Target, a type IV toxin-antitoxin system AbiEi family antitoxin domain-containing protein from Corynebacterium hesseae: MKAWTTAELREMGLSKEAIRRKLRAGKLFRVHRGIYSDEWSPLAVARALAHGLSRIHFTGKTAREIHLGRKLTFPLEAEGPRTLKGKNFEVTHSRLSATTKVNDLPVVQVLWAARRLAGLESLVLRPS
Starting antibody, heavy variable domain then light variable domain: VH: QVQLQESGPGLVAPSQSLSITCTVSGFSLTDYDVNWVRQPPGKGLEWLGMITEGGDAYYNSALKSRLSISKDNSKSQVFLKMNSLHTDDTARYYCARDESEGFDYWGQGTTLTVSS VL: DIVLTQSPASLSASVGETVTITCRASGNIKKTLAWYQQKQGKSPQLLVYYASKLADGVPSRFSGSGSGTQYSLKINSLQPEDFGSYYCQHLDYDGDTFGGGTKLEIK

Computed backbone of the complex, before any changes:
């Protein structure tokens, strides 16, 4: 599974029309504005978002799925510089998370998440 | 031939709500995003929000609490709604087609005047 | 949010001159910047996308350049039809921002 920005596809020589034809043929999937994937699945969408949205990392249930090696599910939950809500993913604004990579996905650290939850005391620790 | 055309009420009283319709032709709303932009008289362009081909809407953070964007793919129409109008909302309102790297086709715009 | 600052706010020039309009971003926007021309009483028209690529039908006397936080639109050998307003735009994953505009007037 691979992901591209519009700029990367253009550098590979694809015209606007070629990109549109691939989308209509189901050979390319638009994950978000200017972000594309060759597959459509929660994992492929997560990798494409991480590739195109350079300052996001996964959190919440998506972070738990990543750390536990479970199959990812929609909607994906992430943090970033601005809030974004969509059918397939939600980005929450945050500036204070420590991050790591698991299977090339940017994700909140388990230790950081544990310390943050302990410091807040009022969080629901087991939402499903 | 790609075309977008805005239609709206023209004149609305303060505190009322605005509804503007963008009717498109020459392309499918399932293939392209549509954006809303306004321009107060003698002033610059201000992005209001957008709706994606898949139906997700995003808004200018300063106006988010007052805006709603929706569409009807079968009617080739995109809708802008704005609540709690002020005289500062007086502007020309445009819809535009988004091809990910810029807005390649714009409507002619429709003027909204907010006056008591 | 990214803020775009255009300069100059207005500019007077004669036909045949070369002018440069600048757009400064408050952070690195990685060339995700477009330029528009708006003639008085008309809708904006796309000139440049991805900082330097000309939109279809735009004369080659227009050129865009820049990277990081600094971008420019250059118009060589001004023609009468080039007078109007020019706007830069940053396109982001969840929204767009326009610069304040530059009015280009005939001297």
């Amino acid at each position: 599974m691979k992901a591209w920005t519009t700029a990367e596809l253009r550098e590979m020589g694809l015209s606007k029309e070629a990109i549109r034809r691939k989308l209509r043929a189901g050979k390319l999937f638009r994950v978000h504005r200017g972000i594309y994937s060759d597959e459509w699945s929660p994992l492929a969408v997560a990798r494409a978002l991480a590739h195109g949205l350079s300052r996001i990392h996964f959190t919440g249930k998506t972070a738990r799925e990543i750390h536990l090696g479970r199959k990812l599910t929609f909607p994906l939950e992430a943090e970033g510089p601005r809030t974004l809500k969509g059918k397939n993913f939600e980005v929450t604004h945050s500036r204070l998370s420590a991050t790591t990579k698991v299977n090339d996905l940017p994700v909140v650290q388990v230790l950081w998440a544990a310390r943050r939850l302990a410091g807040l005391e009022s969080l629901v620790l087991r939402p499903s | 031939q790609v075309q977008l055309q805005e239609s709206g009420p023209g004149l609305v009283a303060p505190s009322q709500s605005l509804s503007i319709t963008c009717t498109v032709s020459g392309f499918s709303l399932t293939d392209y995003d549509v954006n809303w932009v306004r321009q107060p008289p003698g002033k610059g362009l201000e992005w209001l929000g957008m709706i994606t081909e898949g139906g997700d809407a995003y808004y200018n953070s300063a106006l988010k609490s007052r805006l709603s964007i929706s569409k009807d793919n079968s009617k080739s129409q995109v809708f802008l709604k704005m609540n709690s109008l002020h005289t500062d909302d007086t502007a020309r309102y445009y819809c535009a087609r988004d091809e990910s790297e810029g807005f390649d086709y714009w409507g002619q715009g429709t003027t909204l005047t907010v006056s008591s | 949010d990214i803020v775009l600052t255009q300069s100059p706010a207005s500019l007077s020039a004669s036909v045949g001159e070369t002018v440069t309009i600048t757009c400064r971003a408050s952070g690195n926007i990685k060339k995700t910047l477009a330029w528009y021309q708006q003639k008085q009483g008309k809708s904006p028209q796309l000139l440049v996308y991805y900082a330097s690529k000309l939109a279809d039908g735009v004369p080659s006397r227009f050129s865009g350049s820049g990277s990081g936080t600094q971008y420019s639109l250059k118009i060589n050998s001004l023609q009468p039809e080039d007078f109007g307003s020019y706007y830069c735009q940053h396109l982001d994953y969840d929204g767009d921002t326009f610069g304040g505009g530059t009015k280009l007037e005939i001297k």

No one has measured binding for these antibodies; the structures and the mutation effects alike are output from a structure prediction model. Residues are numbered sequentially along each chain shown, not by an antibody numbering scheme.

The modelled site on the target combines helical residues between Thr6 and Arg24, a strand region from Arg30 to Tyr36, and loop residues including Ser54 and Arg82 to Lys87. It is rich in positive charge: Arg10, Lys16, Arg20, Arg24, Arg30, Arg33 and Arg82 all lie there. The starting antibody meets it with many acids. Heavy Asp33 and Glu53 form salt bridges with the target's Arg30, heavy Asp98 and light Asp96 with Arg33, heavy Glu101 with Arg10, and light Asp94 with Arg82. Each mutant below is compared with the parent sequence, meaning the best design so far.

### Heavy Y32W + S100D

This mutant is predicted to improve binding, and it becomes the new parent sequence. Heavy Tyr32, in CDR-H1, stacks against the target's Arg20; Trp32 covers Lys16 as well. In CDR-H3, heavy Ser100 makes only slight contacts, whereas Asp100 hydrogen-bonds to the target's Thr6 and Tyr36 and forms salt bridges with Arg20 and Arg30. A likely reason is the new negative charge among arginines, though the larger aromatic ring may also help, and the pair is not separated here.

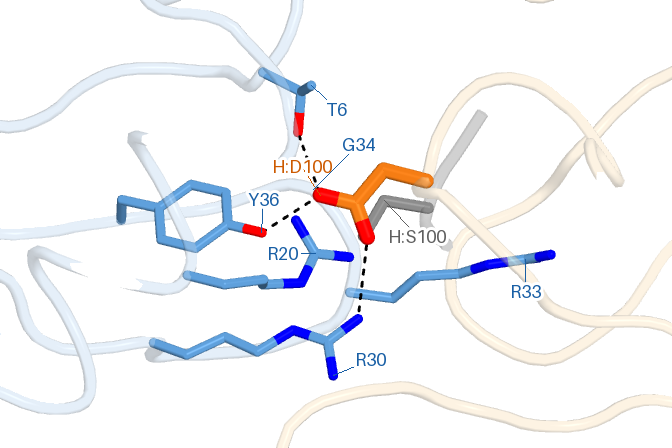
Heavy S100D beside target residues Thr6, Arg20, Arg30, Arg33, Gly34 and Tyr36, with the old side chain in gray, the new one in orange and the target's residues in blue. Throughout, dashed lines are the polar contacts of just the one model drawn; the text follows the consensus of the predictions, so the two can differ.

### Heavy E53R + D104G

Predicted affinity falls sharply, so the parent sequence stays. Heavy Glu53, in CDR-H2, pairs with the target's Arg30. Arg53 still lies against that residue, but now sets like charge beside like. In CDR-H3, heavy Asp104 has a salt bridge with the target's Lys16, and Gly104 has no lasting contact to replace it. Both changes remove negative charge facing a basic surface, which probably explains the drop, but their shares cannot be told apart.

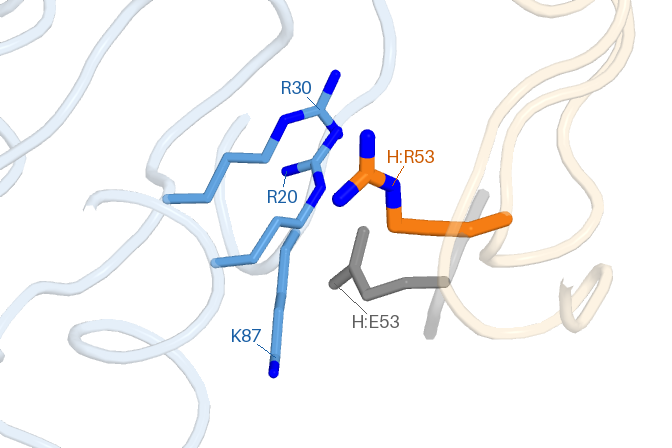
Heavy E53R near target residues Arg20, Arg30 and Lys87.

### Heavy D31G + D98G

Predicted binding is weaker, and the mutant is set aside. Heavy Asp31, in CDR-H1, packs against the target's Arg24 and forms a salt bridge with it. Gly31 loses both contacts, keeping only the hydrogen bond from its own backbone to Arg20. In CDR-H3, the salt bridge between heavy Asp98 and the target's Arg33 also goes. Heavy Glu99 turns to Arg20 and Arg30, yet gives up Arg10. Losing two acidic side chains at once may outweigh those new pairings.

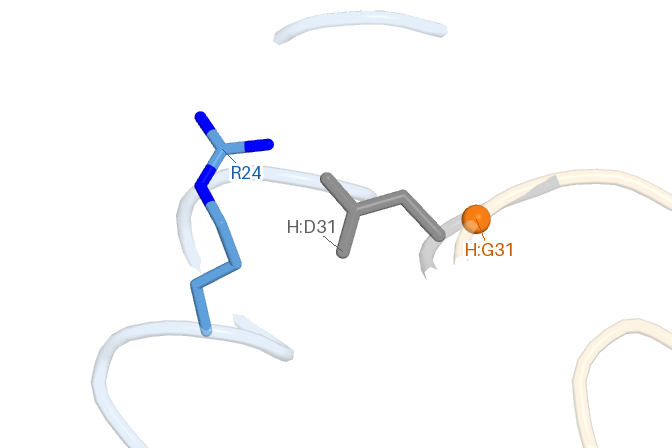
Heavy D31G beside target residue Arg24.

### Heavy D98N + E99I

Predicted affinity is essentially unchanged, and the parent sequence is kept. Both mutations are in CDR-H3. Asn98 is neutral and only grazes the target's Arg33, where heavy Asp98 forms a salt bridge. Heavy Glu99 pairs with the target's Arg10 and packs on Lys16; Ile99 gives up the charge pairing but lies against Lys16 and Arg30. Heavy Asp100 also shifts, losing its bridge to Arg20 while gaining a hydrogen bond to the backbone of Gly34. The new packing perhaps offsets the lost charge pairs.

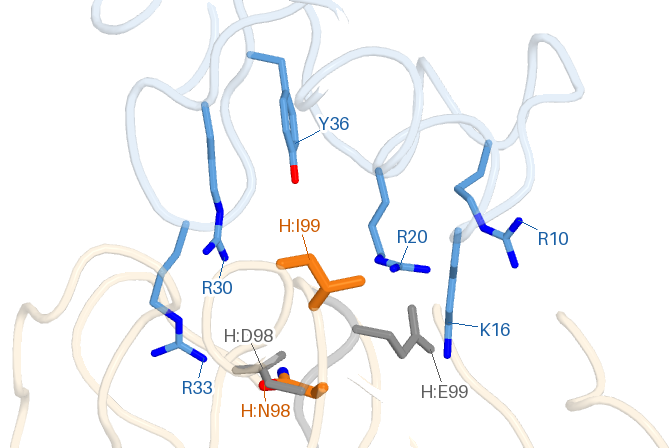
Heavy E99I and D98N near target residues Arg10, Lys16, Arg20, Arg30, Arg33 and Tyr36.

### Heavy D98E + E101T

This mutant is expected to be a much weaker binder, and the parent sequence remains in place. In CDR-H3, Glu98 is one carbon longer than Asp98 but retains the salt bridge with the target's Arg33. The change at heavy 101 is starker: Glu101 packs on the target's Thr6 and pairs with Arg10, while Thr101 has no steady contact. Heavy Asp100 and Asp104 lose salt bridges too, with Arg20 and Lys16. Threonine's short, uncharged side chain is a plausible cause, though D98E may contribute.

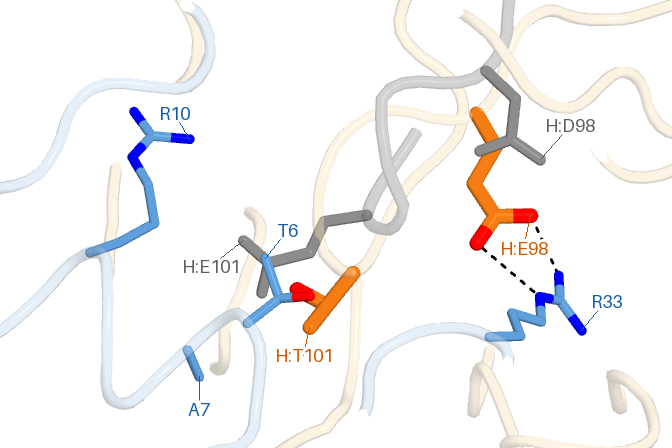
Heavy D98E and E101T near target residues Thr6, Ala7, Arg10 and Arg33.

### Heavy E53S + D100G

Predicted affinity is far lower, and nothing is carried forward. In CDR-H2, Ser53 exchanges the salt bridge of heavy Glu53 for a hydrogen bond to the same target residue, Arg30. In CDR-H3, Gly100 has no side chain to replace Asp100, whose hydrogen bonds to the target's Thr6 and Tyr36 and salt bridges with Arg20 and Arg30 all vanish. That broad loss of polar contacts probably matters, but the two mutations are tested only together.

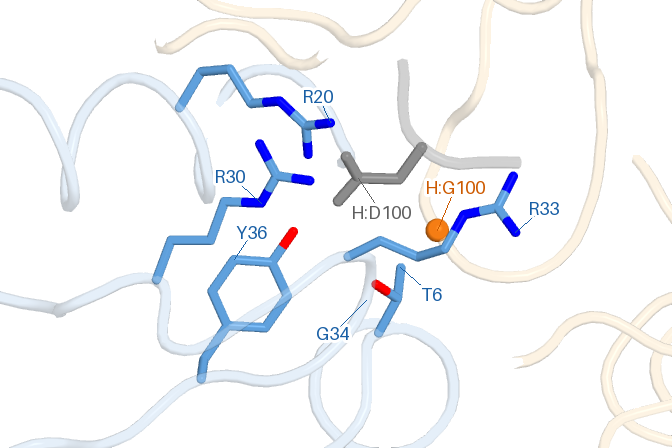
Heavy D100G near target residues Thr6, Arg20, Arg30, Arg33, Gly34 and Tyr36.

### Heavy W32D + D100H

The mutant is predicted to impair binding severely, leaving the parent sequence as it was. In CDR-H1, heavy Trp32 packs across the target's Lys16 and Arg20; Asp32 forms salt bridges with both instead. In CDR-H3, His100 rests on Thr6 but lacks the hydrogen bonds and salt bridges of Asp100. The acid gained at 32 does not appear to make up for the aromatic surface and the acid lost, though the model cannot say which loss weighs more.

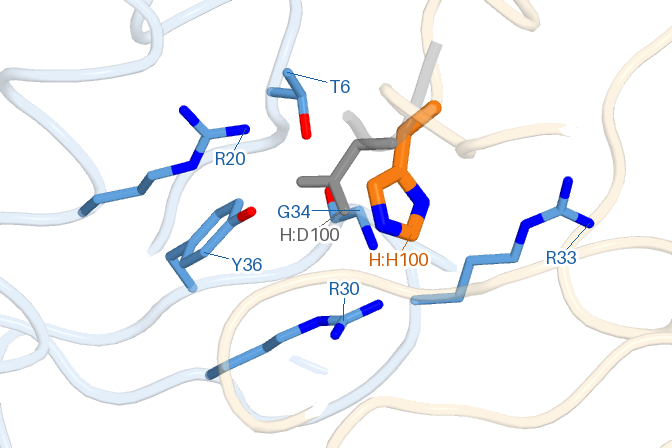
Heavy D100H near target residues Thr6, Arg20, Arg30, Arg33, Gly34 and Tyr36.

### Heavy E53L + F103Y

Predicted binding is stronger, and this mutant becomes the parent sequence. In CDR-H2, heavy Glu53 packs on the target's Arg30 and forms a salt bridge with it; Leu53 keeps the packing without the charge. In CDR-H3, both Phe103 and Tyr103 touch the target's Arg33 only lightly. The salt bridge at 53 therefore seems dispensable, perhaps because leucine packs well on the carbon chain of arginine. F103Y may still have a part in the gain.

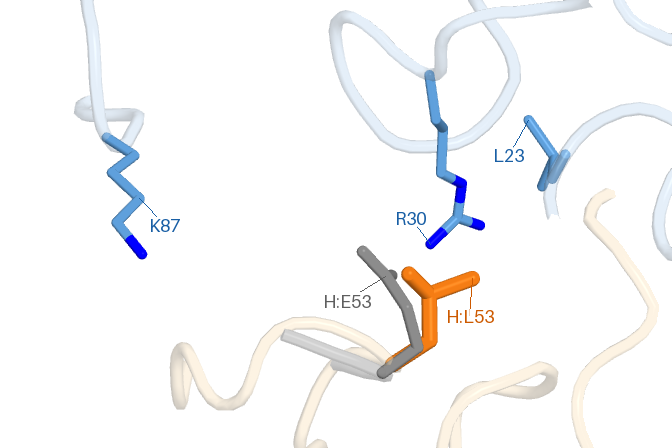
Heavy E53L near target residues Leu23, Arg30 and Lys87.

### Heavy W32Y + D100Y

Predicted affinity drops steeply, so the parent sequence is retained. In CDR-H1, the smaller ring of Tyr32 still packs on the target's Arg20 but no longer covers Lys16. In CDR-H3, Tyr100 packs on Arg33 and Gly34, while the hydrogen bonds of heavy Asp100 to Thr6 and Tyr36 and its salt bridges with Arg20 and Arg30 are gone. New pairings by heavy Asp33, Glu99 and Glu101 do not rescue the mutant. An uncharged ring seems a poor substitute for an acid here.

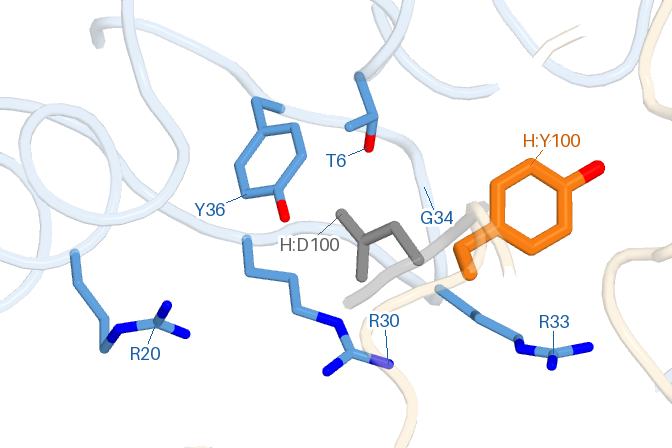
Heavy D100Y near target residues Thr6, Arg20, Arg30, Arg33, Gly34 and Tyr36.

### Heavy T52L + light G95L

Predicted affinity rises, and the mutant becomes the new parent sequence. In CDR-H2, heavy Thr52 lightly touches the target's Arg30; Leu52 extends that slight contact to His32 and Arg33. In CDR-L3, light Gly95 sits near the target's Arg33, whereas Leu95 has a faint contact with Arg82. Both mutations add hydrophobic bulk at the edge of the interface, but contacts this small do not really explain the gain, nor show which leucine matters.

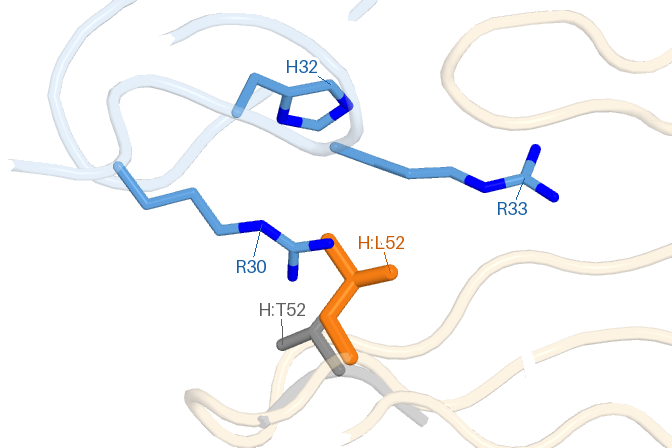
Heavy T52L near target residues Arg30, His32 and Arg33.

### Heavy D98E + E101L

This mutant is expected to be a weaker binder, and the parent sequence holds. In CDR-H3, Glu98 again keeps the salt bridge with the target's Arg33 and also packs on it. Heavy Glu101 packs on the target's Thr6 and Ala7 and pairs with Arg10; Leu101 keeps only the contact with Thr6. The missing negative charge opposite Arg10 is a reasonable explanation, although D98E could also contribute.

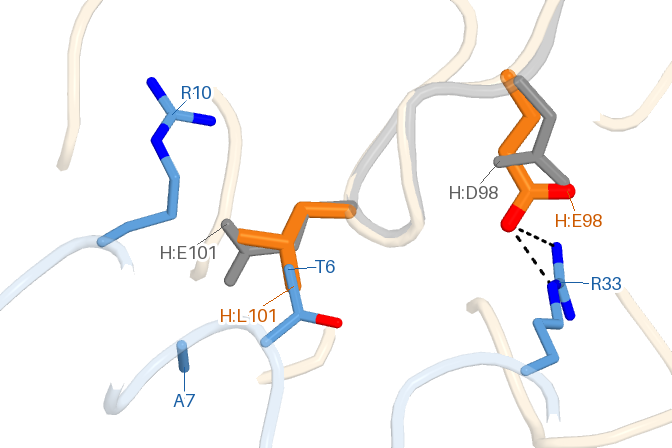
Heavy E101L and D98E near target residues Thr6, Ala7, Arg10 and Arg33.

### Heavy D31L + light K30S

Predicted binding is about as strong as before, and the parent sequence is not replaced. In CDR-H1, Leu31 loses the salt bridge of heavy Asp31 with the target's Arg24, but it still packs on Arg20 and Arg24 and keeps its backbone hydrogen bond to Arg20. In CDR-L1, light Lys30 hydrogen-bonds to the target's Ser54, a contact Ser30 does not maintain. The packing preserved by leucine may cushion the loss of charge.

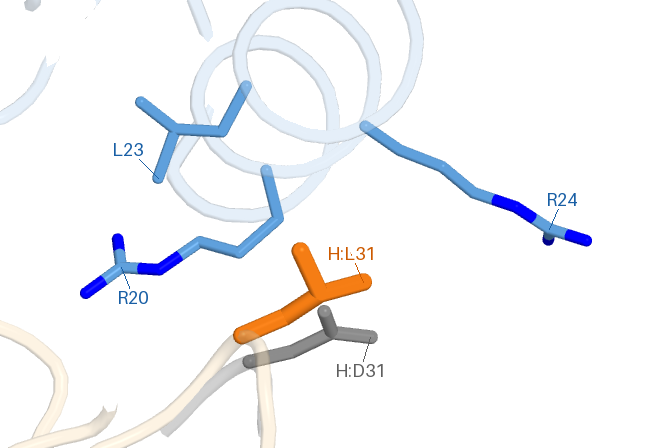
Heavy D31L near target residues Arg20, Leu23 and Arg24.

### Heavy W32Y + D100S

Predicted affinity is much lower, and the mutant is dropped. The two mutations restore the starting antibody's residues at these positions. Tyr32, in CDR-H1, packs on the target's Arg20 and hydrogen-bonds to it, but leaves Lys16. In CDR-H3, Ser100 has only fleeting contacts in place of the hydrogen bonds and salt bridges of heavy Asp100. Small, neutral serine probably cannot serve the surrounding arginines as aspartate does, though the smaller ring at 32 may also cost affinity.

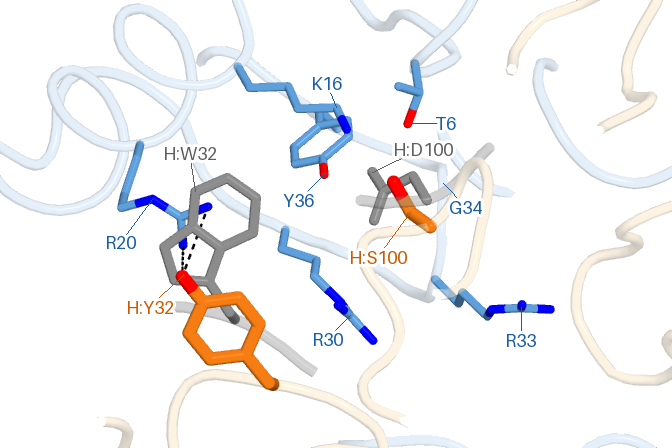
Heavy D100S and W32Y near target residues Thr6, Lys16, Arg20, Arg30, Arg33, Gly34 and Tyr36.

### Heavy D100S + light Y93F

Predicted binding is far weaker, and the parent sequence stands. In CDR-H3, Ser100 keeps a hydrogen bond to the target's Thr6 but loses the one to Tyr36 and both salt bridges. In CDR-L3, light Tyr93 hydrogen-bonds through its side chain to the backbone of the target's Gly52. Phe93 lacks the hydroxyl group and loses that bond, though it packs on Ile35, Leu53 and several neighbors. Lost polarity at both positions is the likely common thread.

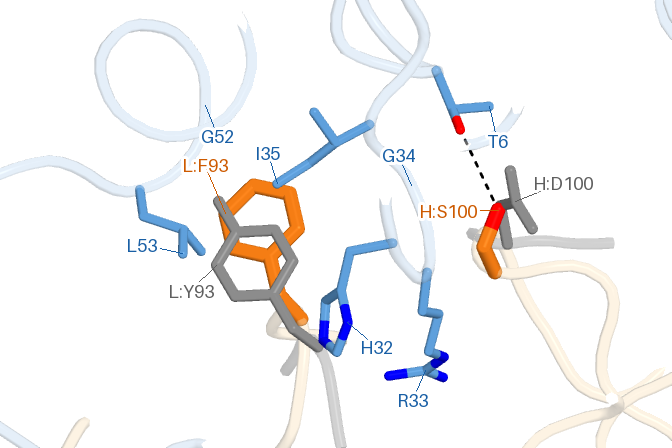
Light Y93F and heavy D100S near target residues Thr6, His32, Arg33, Gly34, Ile35, Gly52 and Leu53.

### Heavy W32Q + light D96L

The mutant is predicted to impair binding greatly, and neither mutation is kept. In CDR-H1, heavy Trp32 packs on the target's Lys16 and Arg20, while Gln32 merely brushes Arg20. In CDR-L3, light Asp96 has a salt bridge with the target's Arg33; Leu96 packs on that arginine without a charge to pair with it. Loss of the broad aromatic surface and loss of the acid are both plausible causes, and this mutant cannot separate them.

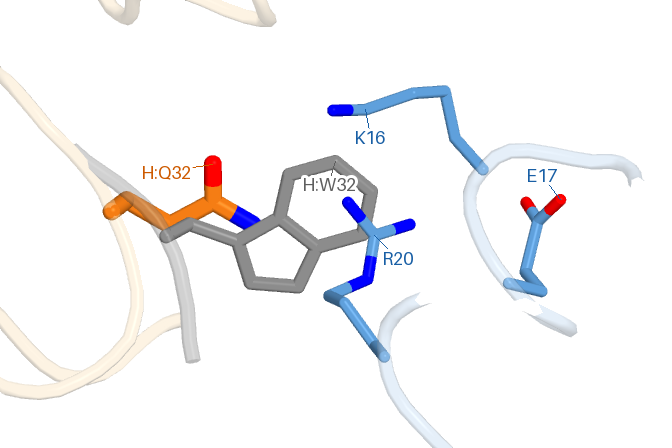
Heavy W32Q near target residues Lys16, Glu17 and Arg20.

### Heavy E101Y + light L91Y

Predicted affinity is lower, and the parent sequence is unchanged. In CDR-H3, Tyr101 still packs on the target's Thr6 and Ala7, as heavy Glu101 does, but has no salt bridge with Arg10. In CDR-L3, light Leu91 packs on the target's Arg33, while Tyr91 scarcely meets it. The lost charge opposite Arg10 may again matter, with the weaker light-chain contact as a possible second cause.

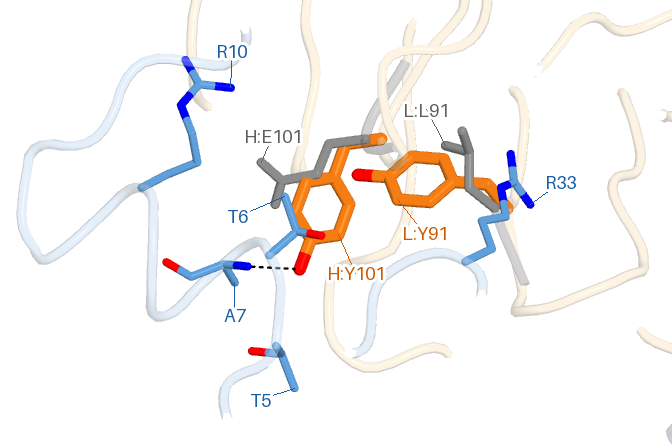
Heavy E101Y and light L91Y near target residues Thr5, Thr6, Ala7, Arg10 and Arg33.

### The best design

The overall best is the T52L + G95L mutant, which also carries heavy Y32W, S100D, E53L and F103Y. Its predicted affinity is far higher than that of the starting antibody, and its modelled interface is confident.

Final antibody, heavy variable domain then light variable domain: VH: QVQLQESGPGLVAPSQSLSITCTVSGFSLTDWDVNWVRQPPGKGLEWLGMILLGGDAYYNSALKSRLSISKDNSKSQVFLKMNSLHTDDTARYYCARDEDEGYDYWGQGTTLTVSS VL: DIVLTQSPASLSASVGETVTITCRASGNIKKTLAWYQQKQGKSPQLLVYYASKLADGVPSRFSGSGSGTQYSLKINSLQPEDFGSYYCQHLDYDLDTFGGGTKLEIK

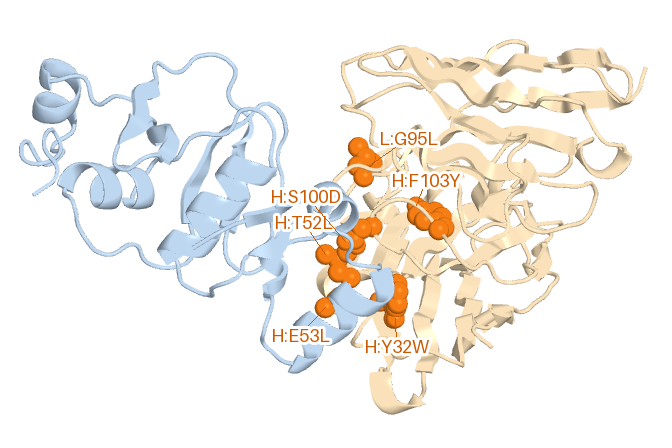
The whole final complex, with the target in pale blue, the antibody in pale orange and the side chains that differ from the start as orange spheres.

### What this target wants from a binder

The predictions favor acids placed among the target's arginines. Heavy 100 is the clearest case: aspartate there reaches Thr6, Tyr36, Arg20 and Arg30, and every mutant replacing it with glycine, histidine, tyrosine or serine is predicted to be far weaker, though always alongside a second mutation. Heavy 101 favors glutamate, which pairs with Arg10; threonine, leucine and tyrosine all accompany losses.

Heavy 32 appears to want a broad aromatic side chain over Lys16 and Arg20. Tryptophan is in the best design, and mutants with tyrosine, aspartate or glutamine fare much worse, again never tested alone.

Not every acid is equally needed. At heavy 53, leucine appears in an improved mutant, while arginine and serine appear in much weaker ones. Heavy 31 seems to tolerate leucine, which keeps its packing, better than glycine, but the partner mutations differ. Heavy 98 is unsettled: asparagine comes with no net change, and glutamate keeps its salt bridge in mutants that still lose affinity.

On the light chain, Asp96 and the hydroxyl of Tyr93 look worth keeping, with less certainty. Above all, the predictions advise against adding positive charge facing Arg30, or giving up the acid at heavy 100 for a neutral side chain.